Mutating an antibody Fv against a DUF2442 domain-containing protein

The target is a DUF2442 domain-containing protein from Pseudomonadota: MTISAKNVYFEKDCMWVELSDARTIGVPLVWFPRLVGASLEQLNQYELSPRGIHWDNLNEDISVEGLLKGQGDFGIFSKQSA

The starting antibody has a heavy chain (HC) and a light chain (LC), each numbered sequentially: VH: EVQLVESGGGLVQPKGSLKLSCAASGFIFRFVAMNWVRQAPGKGLEWVARIRSYVRDYVTYYADSVKDRFTISRDDSQSMLYLQMNNLKTEDTAMYYCVRGFFDYWGQGTSVTVSS VL: DIQMTQSPASLSASVGETVTITCRASGNINNLVAWFQQKQGKSPQLLVYNTKVLADGVPSRFSGSGSGTQYSLKINSLQPEDFGSYYCQHDTRKSVTFGGGTKLEIK

The two are predicted to dock like this:
């Protein structure tokens, strides 16, 4: 059973991701520099796929598997969290 | 640190074929889209192809100038990016760069010369 | 496809001067503009992305601006290491377009 994102919303400096297994995880936007500078309008223009969250308007793709492992953009924060 | 190392360039005749490789390290390769960009001698930059990551099912895109002749591919288990170039033309002569998906890291390039 | 028209093609300036390089898009590009520097004999390096965000390690004398179809890179107080070629870029995910480049030379 593959865990996927069902919904995404933004509060202050965090992205909140509702998962298909009923969990909701909070992710600091600083993990993803291309999201930090974006407006709320741009952030809300995401698309969900079975494996990820995508912003074609910001050139960003986020892996749900990566989020569950505590990984950020290009591994910057994942190496720090490990 | 992120490293991208291209190889496989050389001299090839028109209508010939060549396969470029790029060894990637310092990041989790399977999560990141990859590009090839080329630069003809004394000219500007030209994007060639993109392959998206495992997260987007490895979808590929090509510049019109190379469509149906070039194939971008990747091997995530070995962190390798490839460019298969077929039916080469003299206008394909360039330095070919391996580039990480957000264009934040570029390799040093590998030179391709297509000449009779 | 969106075309990026970069101007000027070449520019001569002295150390300490301020210069501006522009790119015009043939259609709306939603602020997805990046700028690259390429020193002679080297690979390009990212300077600015998303119109105005400086890449890591880029000096604050570089700044990007623009909206709609017109975008600019400004370099304040030129230093000797700033001479080289500059390229703008637009990325739609399905296709990537670079401007024609600007060669910045010492006067």
């Amino acid at each position: 059973m593959t865990i996927s994102a069902k919904n995404v919303y933004f509060e202050k400096d965090c992205m909140w991701v509702e998962l298909s297994d009923a969990r909701t995880i909070g992710v600091p936007l600083v993990w993803f520099p291309r999201l930090v500078g974006a407006s709320l309008e741009q952030l809300n223009q995401y698309e969900l796929s079975p494996r990820g969250i995508h912003w074609d308007n910001l050139n960003e793709d986020i892996s749900v598997e990566g989020l569950l492992k505590g990984q950020g953009d290009f591994g910057i924060f994942s190496k720090q969290s490990a | 640190e992120v490293q991208l190392v291209e190889s496989g360039g050389g001299l090839v005749q028109p209508k010939g074929s060549l396969k470029l490789s790029c060894a990637a390290s310092g990041f989790i390769f399977r999560f990141v889209a990859m590009n090839w960009v080329r630069q003809a001698p004394g000219k500007g930059l030209e994007w060639v192809a993109r392959i998206r990551s495992y997260v987007r099912d490895y979808v590929t895109y090509y510049a019109d100038s190379v469509k149906d002749r070039f194939t971008i591919s990747r091997d995530d288990s070995q962190s390798m990016l490839y460019l298969q170039m077929n039916n080469l033309k003299t206008e394909d002569t360039a330095m070919y760069y391996c580039v990480r998906g957000f264009f934040d890291y570029w390799g040093q390039g590998t030179s391709v010369t297509v000449s009779s | 496809d969106i075309q990026m028209t970069q101007s000027p093609a070449s520019l001569s300036a002295s150390v300490g001067e301020t210069v501006t390089i522009t790119c015009r898009a043939s259609g709306n590009i939603n602020n997805l503009v990046a700028w690259f520097q390429q020193k002679q004999g080297k690979s390009p390096q990212l300077l600015v992305y998303n119109t105005k965000v400086l890449a890591d390690g880029v000096p604050s004398r570089f700044s990007g601006s623009g909206s709609g179809t017109q975008y600019s890179l400004k370099i304040n107080s030129l230093q000797p290491e700033d001479f080289g070629s500059y390229y703008c870029q637009h990325d739609t995910r399905k296709s990537v377009t670079f401007g024609g480049g600007t060669k910045l030379e010492i006067k």

All structures and binding outcomes here are computed, not measured.

LC R93N is expected to raise affinity for the target. The arginine, in CDR-L3, forms salt bridges with target D56 and D61, whereas asparagine hydrogen-bonds to D56 and still packs against N59. Meanwhile HC R56 gains a salt bridge with target D56, so the smaller, neutral residue may relieve crowding of positive charges around this acidic patch. The mutation is kept.

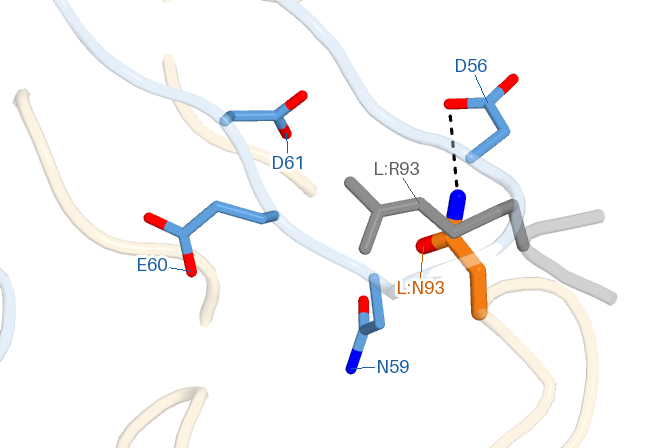
LC R93N, with the old side chain in gray, the new one in orange and target D56, N59, E60 and D61 in blue. Dashes in these pictures mark polar contacts in a single prediction; the discussion ignores those that don't recur across predictions.

The HC R56Y variant is predicted to lose affinity. In CDR-H2, tyrosine preserves packing against target H54 and hydrogen-bonds to E47, but the salt bridges with E47 and D56 disappear. Positive charge appears to matter here, and the arginine stays.

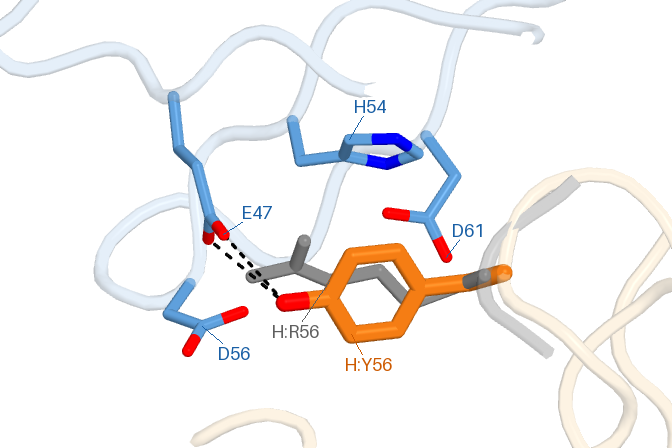
HC R56Y beside target E47, H54, D56 and D61.

LC N93Y is expected to leave binding about as it is. The ring rests against target D56, replacing the hydrogen bond to that residue and the packing against N59. The exchange seems roughly even, and asparagine is retained.

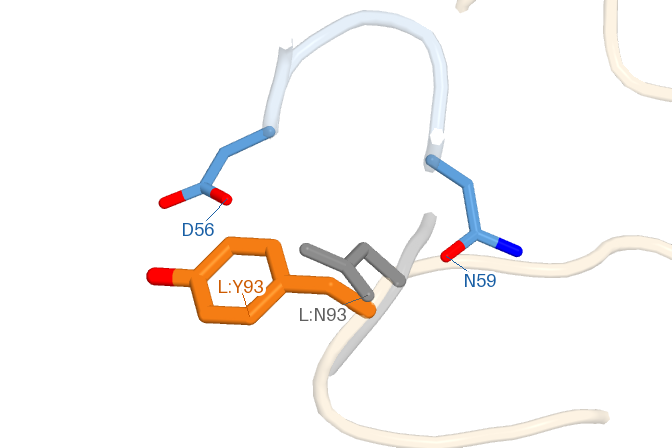
LC N93Y beside target D56 and N59.

Together, HC F31L and HC D57T are expected to lower affinity. The phenylalanine in CDR-H1 covers target S63, E65, G66 and Q71, while leucine reaches only Q71. In CDR-H2, threonine cannot replace the aspartate's salt bridge with target R51. Either loss could be responsible, and neither mutation is kept.

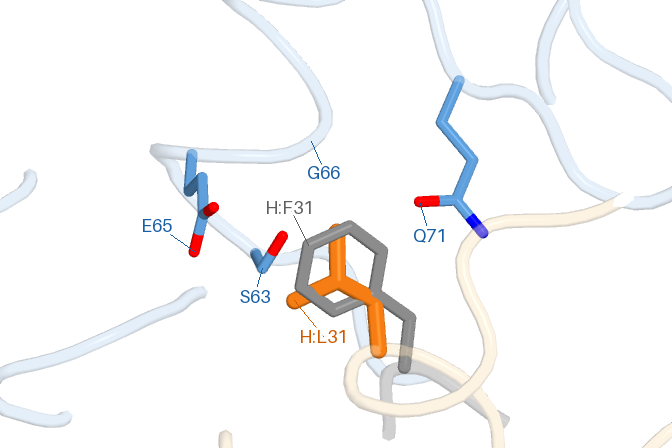
HC F31L beside target S63, E65, G66 and Q71.

The variant with HC I28A and LC D91N is predicted to lose affinity. HC I28, in CDR-H1, only grazes target Q71, and alanine makes no lasting contact. In CDR-L3, LC N91 still hydrogen-bonds to target N59, now through backbone. The antibody also shifts, and HC F31 loses its packing against target E65 and G66, which may explain the cost. Both mutations are dropped.

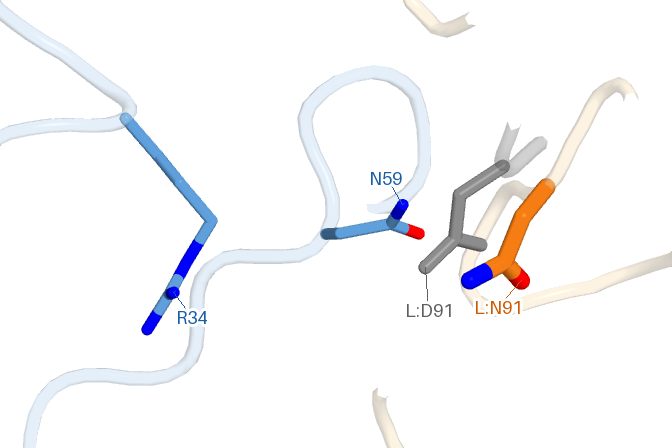
LC D91N beside target R34 and N59.

LC N50T is expected to leave binding essentially unchanged. This CDR-L2 position trades a hydrogen bond to the backbone of target P33 for packing against R34, apparently of similar worth. The best design so far keeps its asparagine.

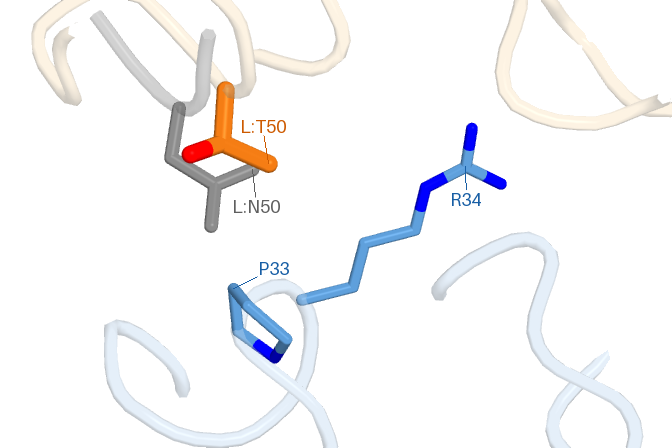
LC N50T beside target P33 and R34.

HC R52K is expected to raise affinity. The CDR-H2 arginine pairs with target D56 and D61, whereas lysine keeps the D61 salt bridge and hydrogen-bonds to N59. Nearby, HC R56 gains a salt bridge with target D61, and LC N93 a hydrogen bond to the backbone of target D56. The slimmer cation may let its neighbors settle more favorably, and it is carried forward.

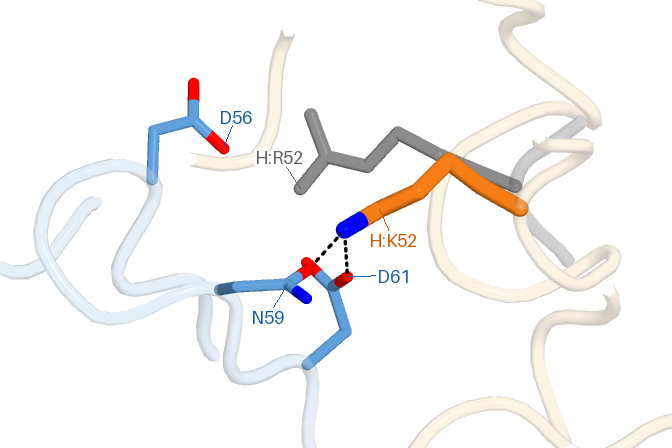
HC R52K beside target D56, N59 and D61.

The variant combining HC F31L with HC K52R is predicted to lose affinity. Leucine only brushes the target surface around S63, E65 and G66, and restoring arginine removes the hydrogen bond to target N59. Since the reversal undoes an earlier gain, the leucine's share of the loss is uncertain. Both are discarded.

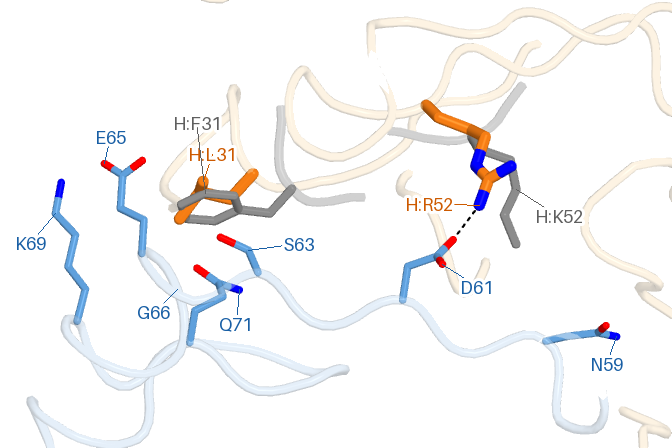
HC F31L and HC K52R beside target N59, D61, S63, E65, G66, K69 and Q71.

HC R30M with HC F102L is expected to weaken binding. Methionine in CDR-H1 gives up the salt bridge with target E65 and finds no stable partner, and HC Y54 loses its hydrogen bond to the same glutamate. In CDR-H3, leucine still touches target R34, D73 and F74. The lost charge is the more visible cause, although the aromatic ring may also matter. Neither mutation is adopted.

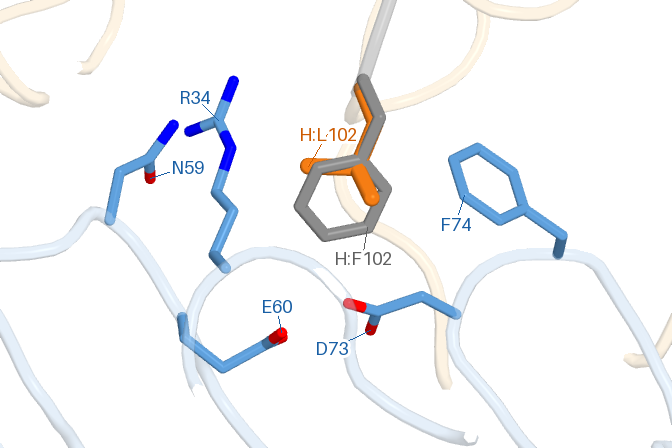
HC F102L beside target R34, N59, E60, D73 and F74.

HC I28V and LC D91L together are expected to lower affinity. The shorter valine loses contact with target I76. LC D91 by now forms a salt bridge with target R34 as well as its hydrogen bond to N59, and leucine offers only packing against N59. A hydrocarbon probably suits these polar partners poorly, though HC F31 also loses some packing. The pair is dropped.

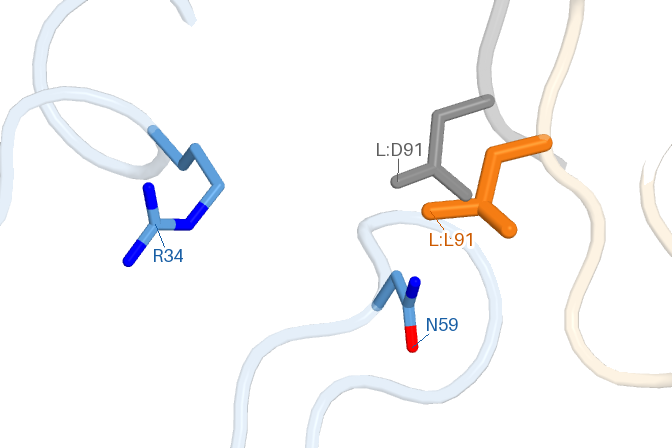
LC D91L beside target R34 and N59.

The variant with HC R56Y and LC L32M is predicted to lose affinity. Tyrosine hydrogen-bonds to target D56 but forfeits salt bridges with E47, D56 and D61. Methionine, in CDR-L1, keeps contact with target L58 and adds R34. The result agrees with that of HC R56Y alone, and neither mutation is kept.

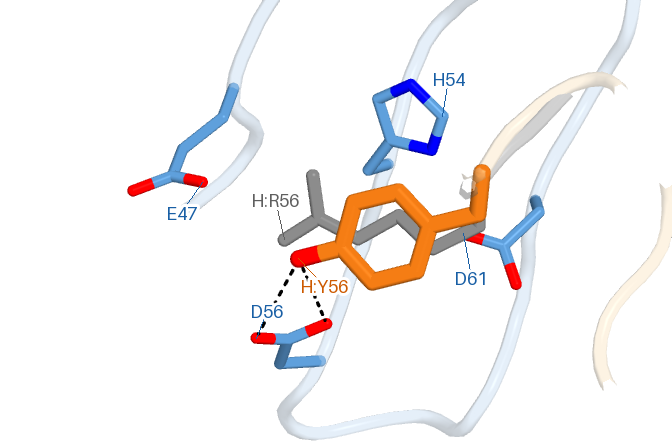
HC R56Y beside target E47, H54, D56 and D61.

HC D104K with LC L32R is expected to improve binding. In CDR-H3, lysine lies against target F74 just as aspartate does. LC R32 keeps the packing against target L58 and adds a hydrogen bond to its backbone, despite approaching the positive charge of target R34. HC I28 also gains contacts with target K69 and Q71. The benefit cannot be assigned to either mutation alone, and both join the best design so far.

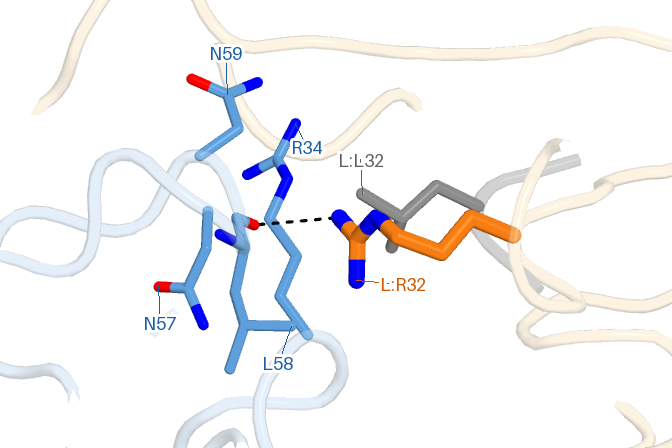
LC L32R beside target R34, N57, L58 and N59.

HC I28N and LC R32V together are expected to lower affinity. Asparagine exchanges packing against target K69 and Q71 for further hydrogen bonding to Q71, while valine loses hold of target L58. Lost packing at either site may contribute, and both mutations are set aside.

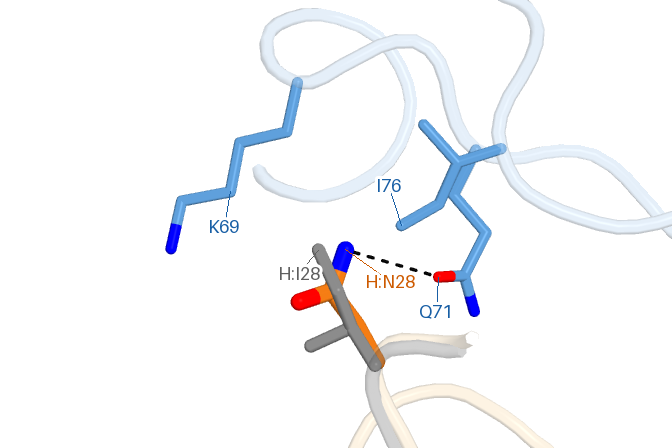
HC I28N beside target K69, Q71 and I76.

The variant with HC R30K and LC R32Q is predicted to roughly match the affinity of the best design so far. Lysine preserves the salt bridge with target E65, while glutamine only skims target N57 and L58. The close approaches to like charges on target K69 and R34 disappear, perhaps offsetting the looser contact. The pair is not carried forward.

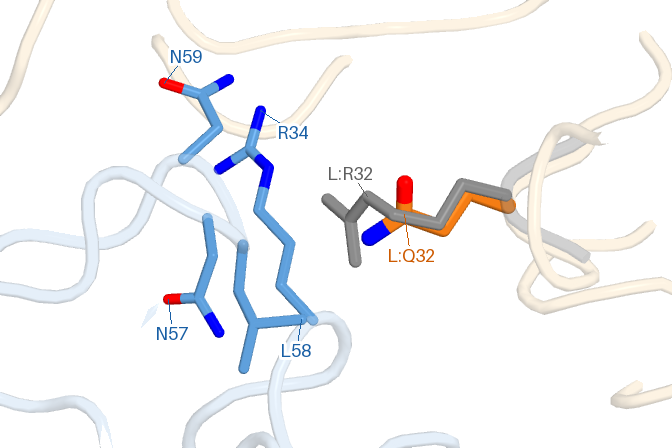
LC R32Q beside target R34, N57, L58 and N59.

HC V55I with LC N50R is expected to weaken binding greatly. In CDR-H2, isoleucine extends valine's contacts with target R51 and S63 to H54, D61 and I62. LC R50 loses the hydrogen bond to target P33 and lies against target R34. Hydrogen bonds from HC K52 to target N59 and from HC G101 to target R34 also vanish. Crowding by isoleucine or repulsion between the arginines could be responsible, so touching more residues need not help. Both are discarded.

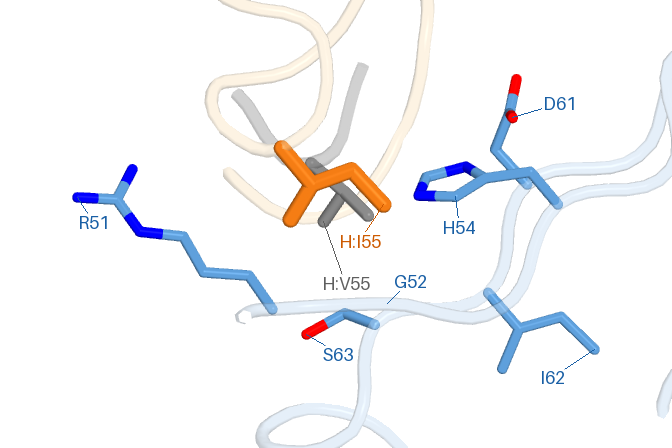
HC V55I beside target R51, G52, H54, D61, I62 and S63.

HC I28T and HC R30K together are expected to leave affinity about the same. Threonine retains the backbone hydrogen bond to target Q71 without isoleucine's packing, and lysine again pairs with target E65. This suggests that the packing is dispensable and that either positive residue serves. The best design so far is unchanged.

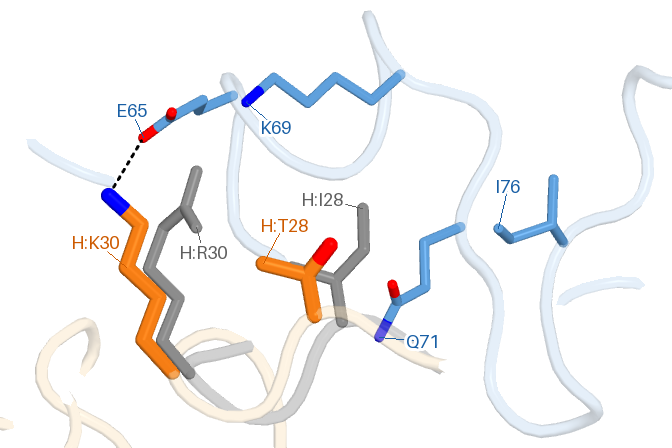
HC I28T and HC R30K beside target E65, K69, Q71 and I76.

The variant with HC V32F and HC G101S is predicted to gain affinity. In CDR-H1, valine hardly reaches target Q71, whereas phenylalanine packs against Q71 and D73. In CDR-H3, serine hydrogen-bonds to target R34 in place of glycine's backbone bond. The larger side chains may fill unused space, outweighing the contacts that HC I28 loses with target K69 and Q71. Their separate effects are unknown, and both are kept.

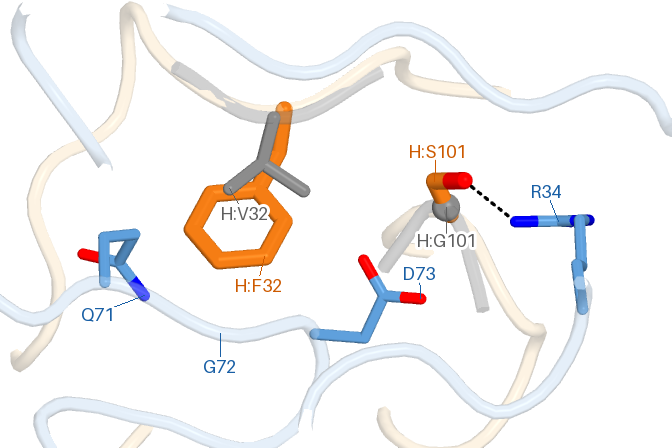
HC V32F and HC G101S beside target R34, Q71, G72 and D73.

The best design overall carries HC V32F, R52K, G101S and D104K with LC L32R and R93N. Its interface is modelled with confidence, and it is predicted to bind far better than the starting antibody.

Its sequence is: VH: EVQLVESGGGLVQPKGSLKLSCAASGFIFRFFAMNWVRQAPGKGLEWVARIKSYVRDYVTYYADSVKDRFTISRDDSQSMLYLQMNNLKTEDTAMYYCVRSFFKYWGQGTSVTVSS VL: DIQMTQSPASLSASVGETVTITCRASGNINNRVAWFQQKQGKSPQLLVYNTKVLADGVPSRFSGSGSGTQYSLKINSLQPEDFGSYYCQHDTNKSVTFGGGTKLEIK

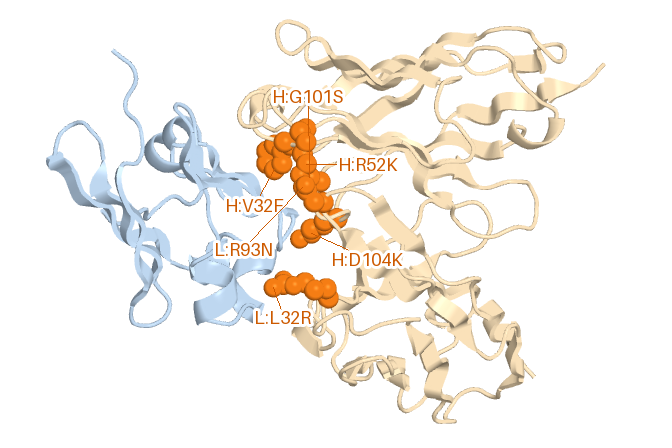
The final complex, with the target in pale blue, the antibody in pale orange and side chains that differ from the start as orange spheres.

The predictions favor a binder that matches this target's charges site by site. The acidic patch at target D56 and D61 is best met by arginine at HC 56 and lysine at HC 52, with neutral asparagine or tyrosine at LC 93. The favored designs also keep arginine or lysine at HC 30 for target E65, and aspartates at HC 57 and LC 91 for target R51 and R34, respectively, although this evidence comes from paired mutations.

With the same caution, the predictions favor phenylalanines at HC 31, 32 and 102 for broad packing, serine at HC 101, lysine at HC 104, and a long polar side chain at LC 32 near target L58. They disfavor tyrosine at HC 56, combinations that remove the salt bridges to target E65, R51 or R34 or shrink HC F31, and above all isoleucine at HC 55 together with arginine at LC 50.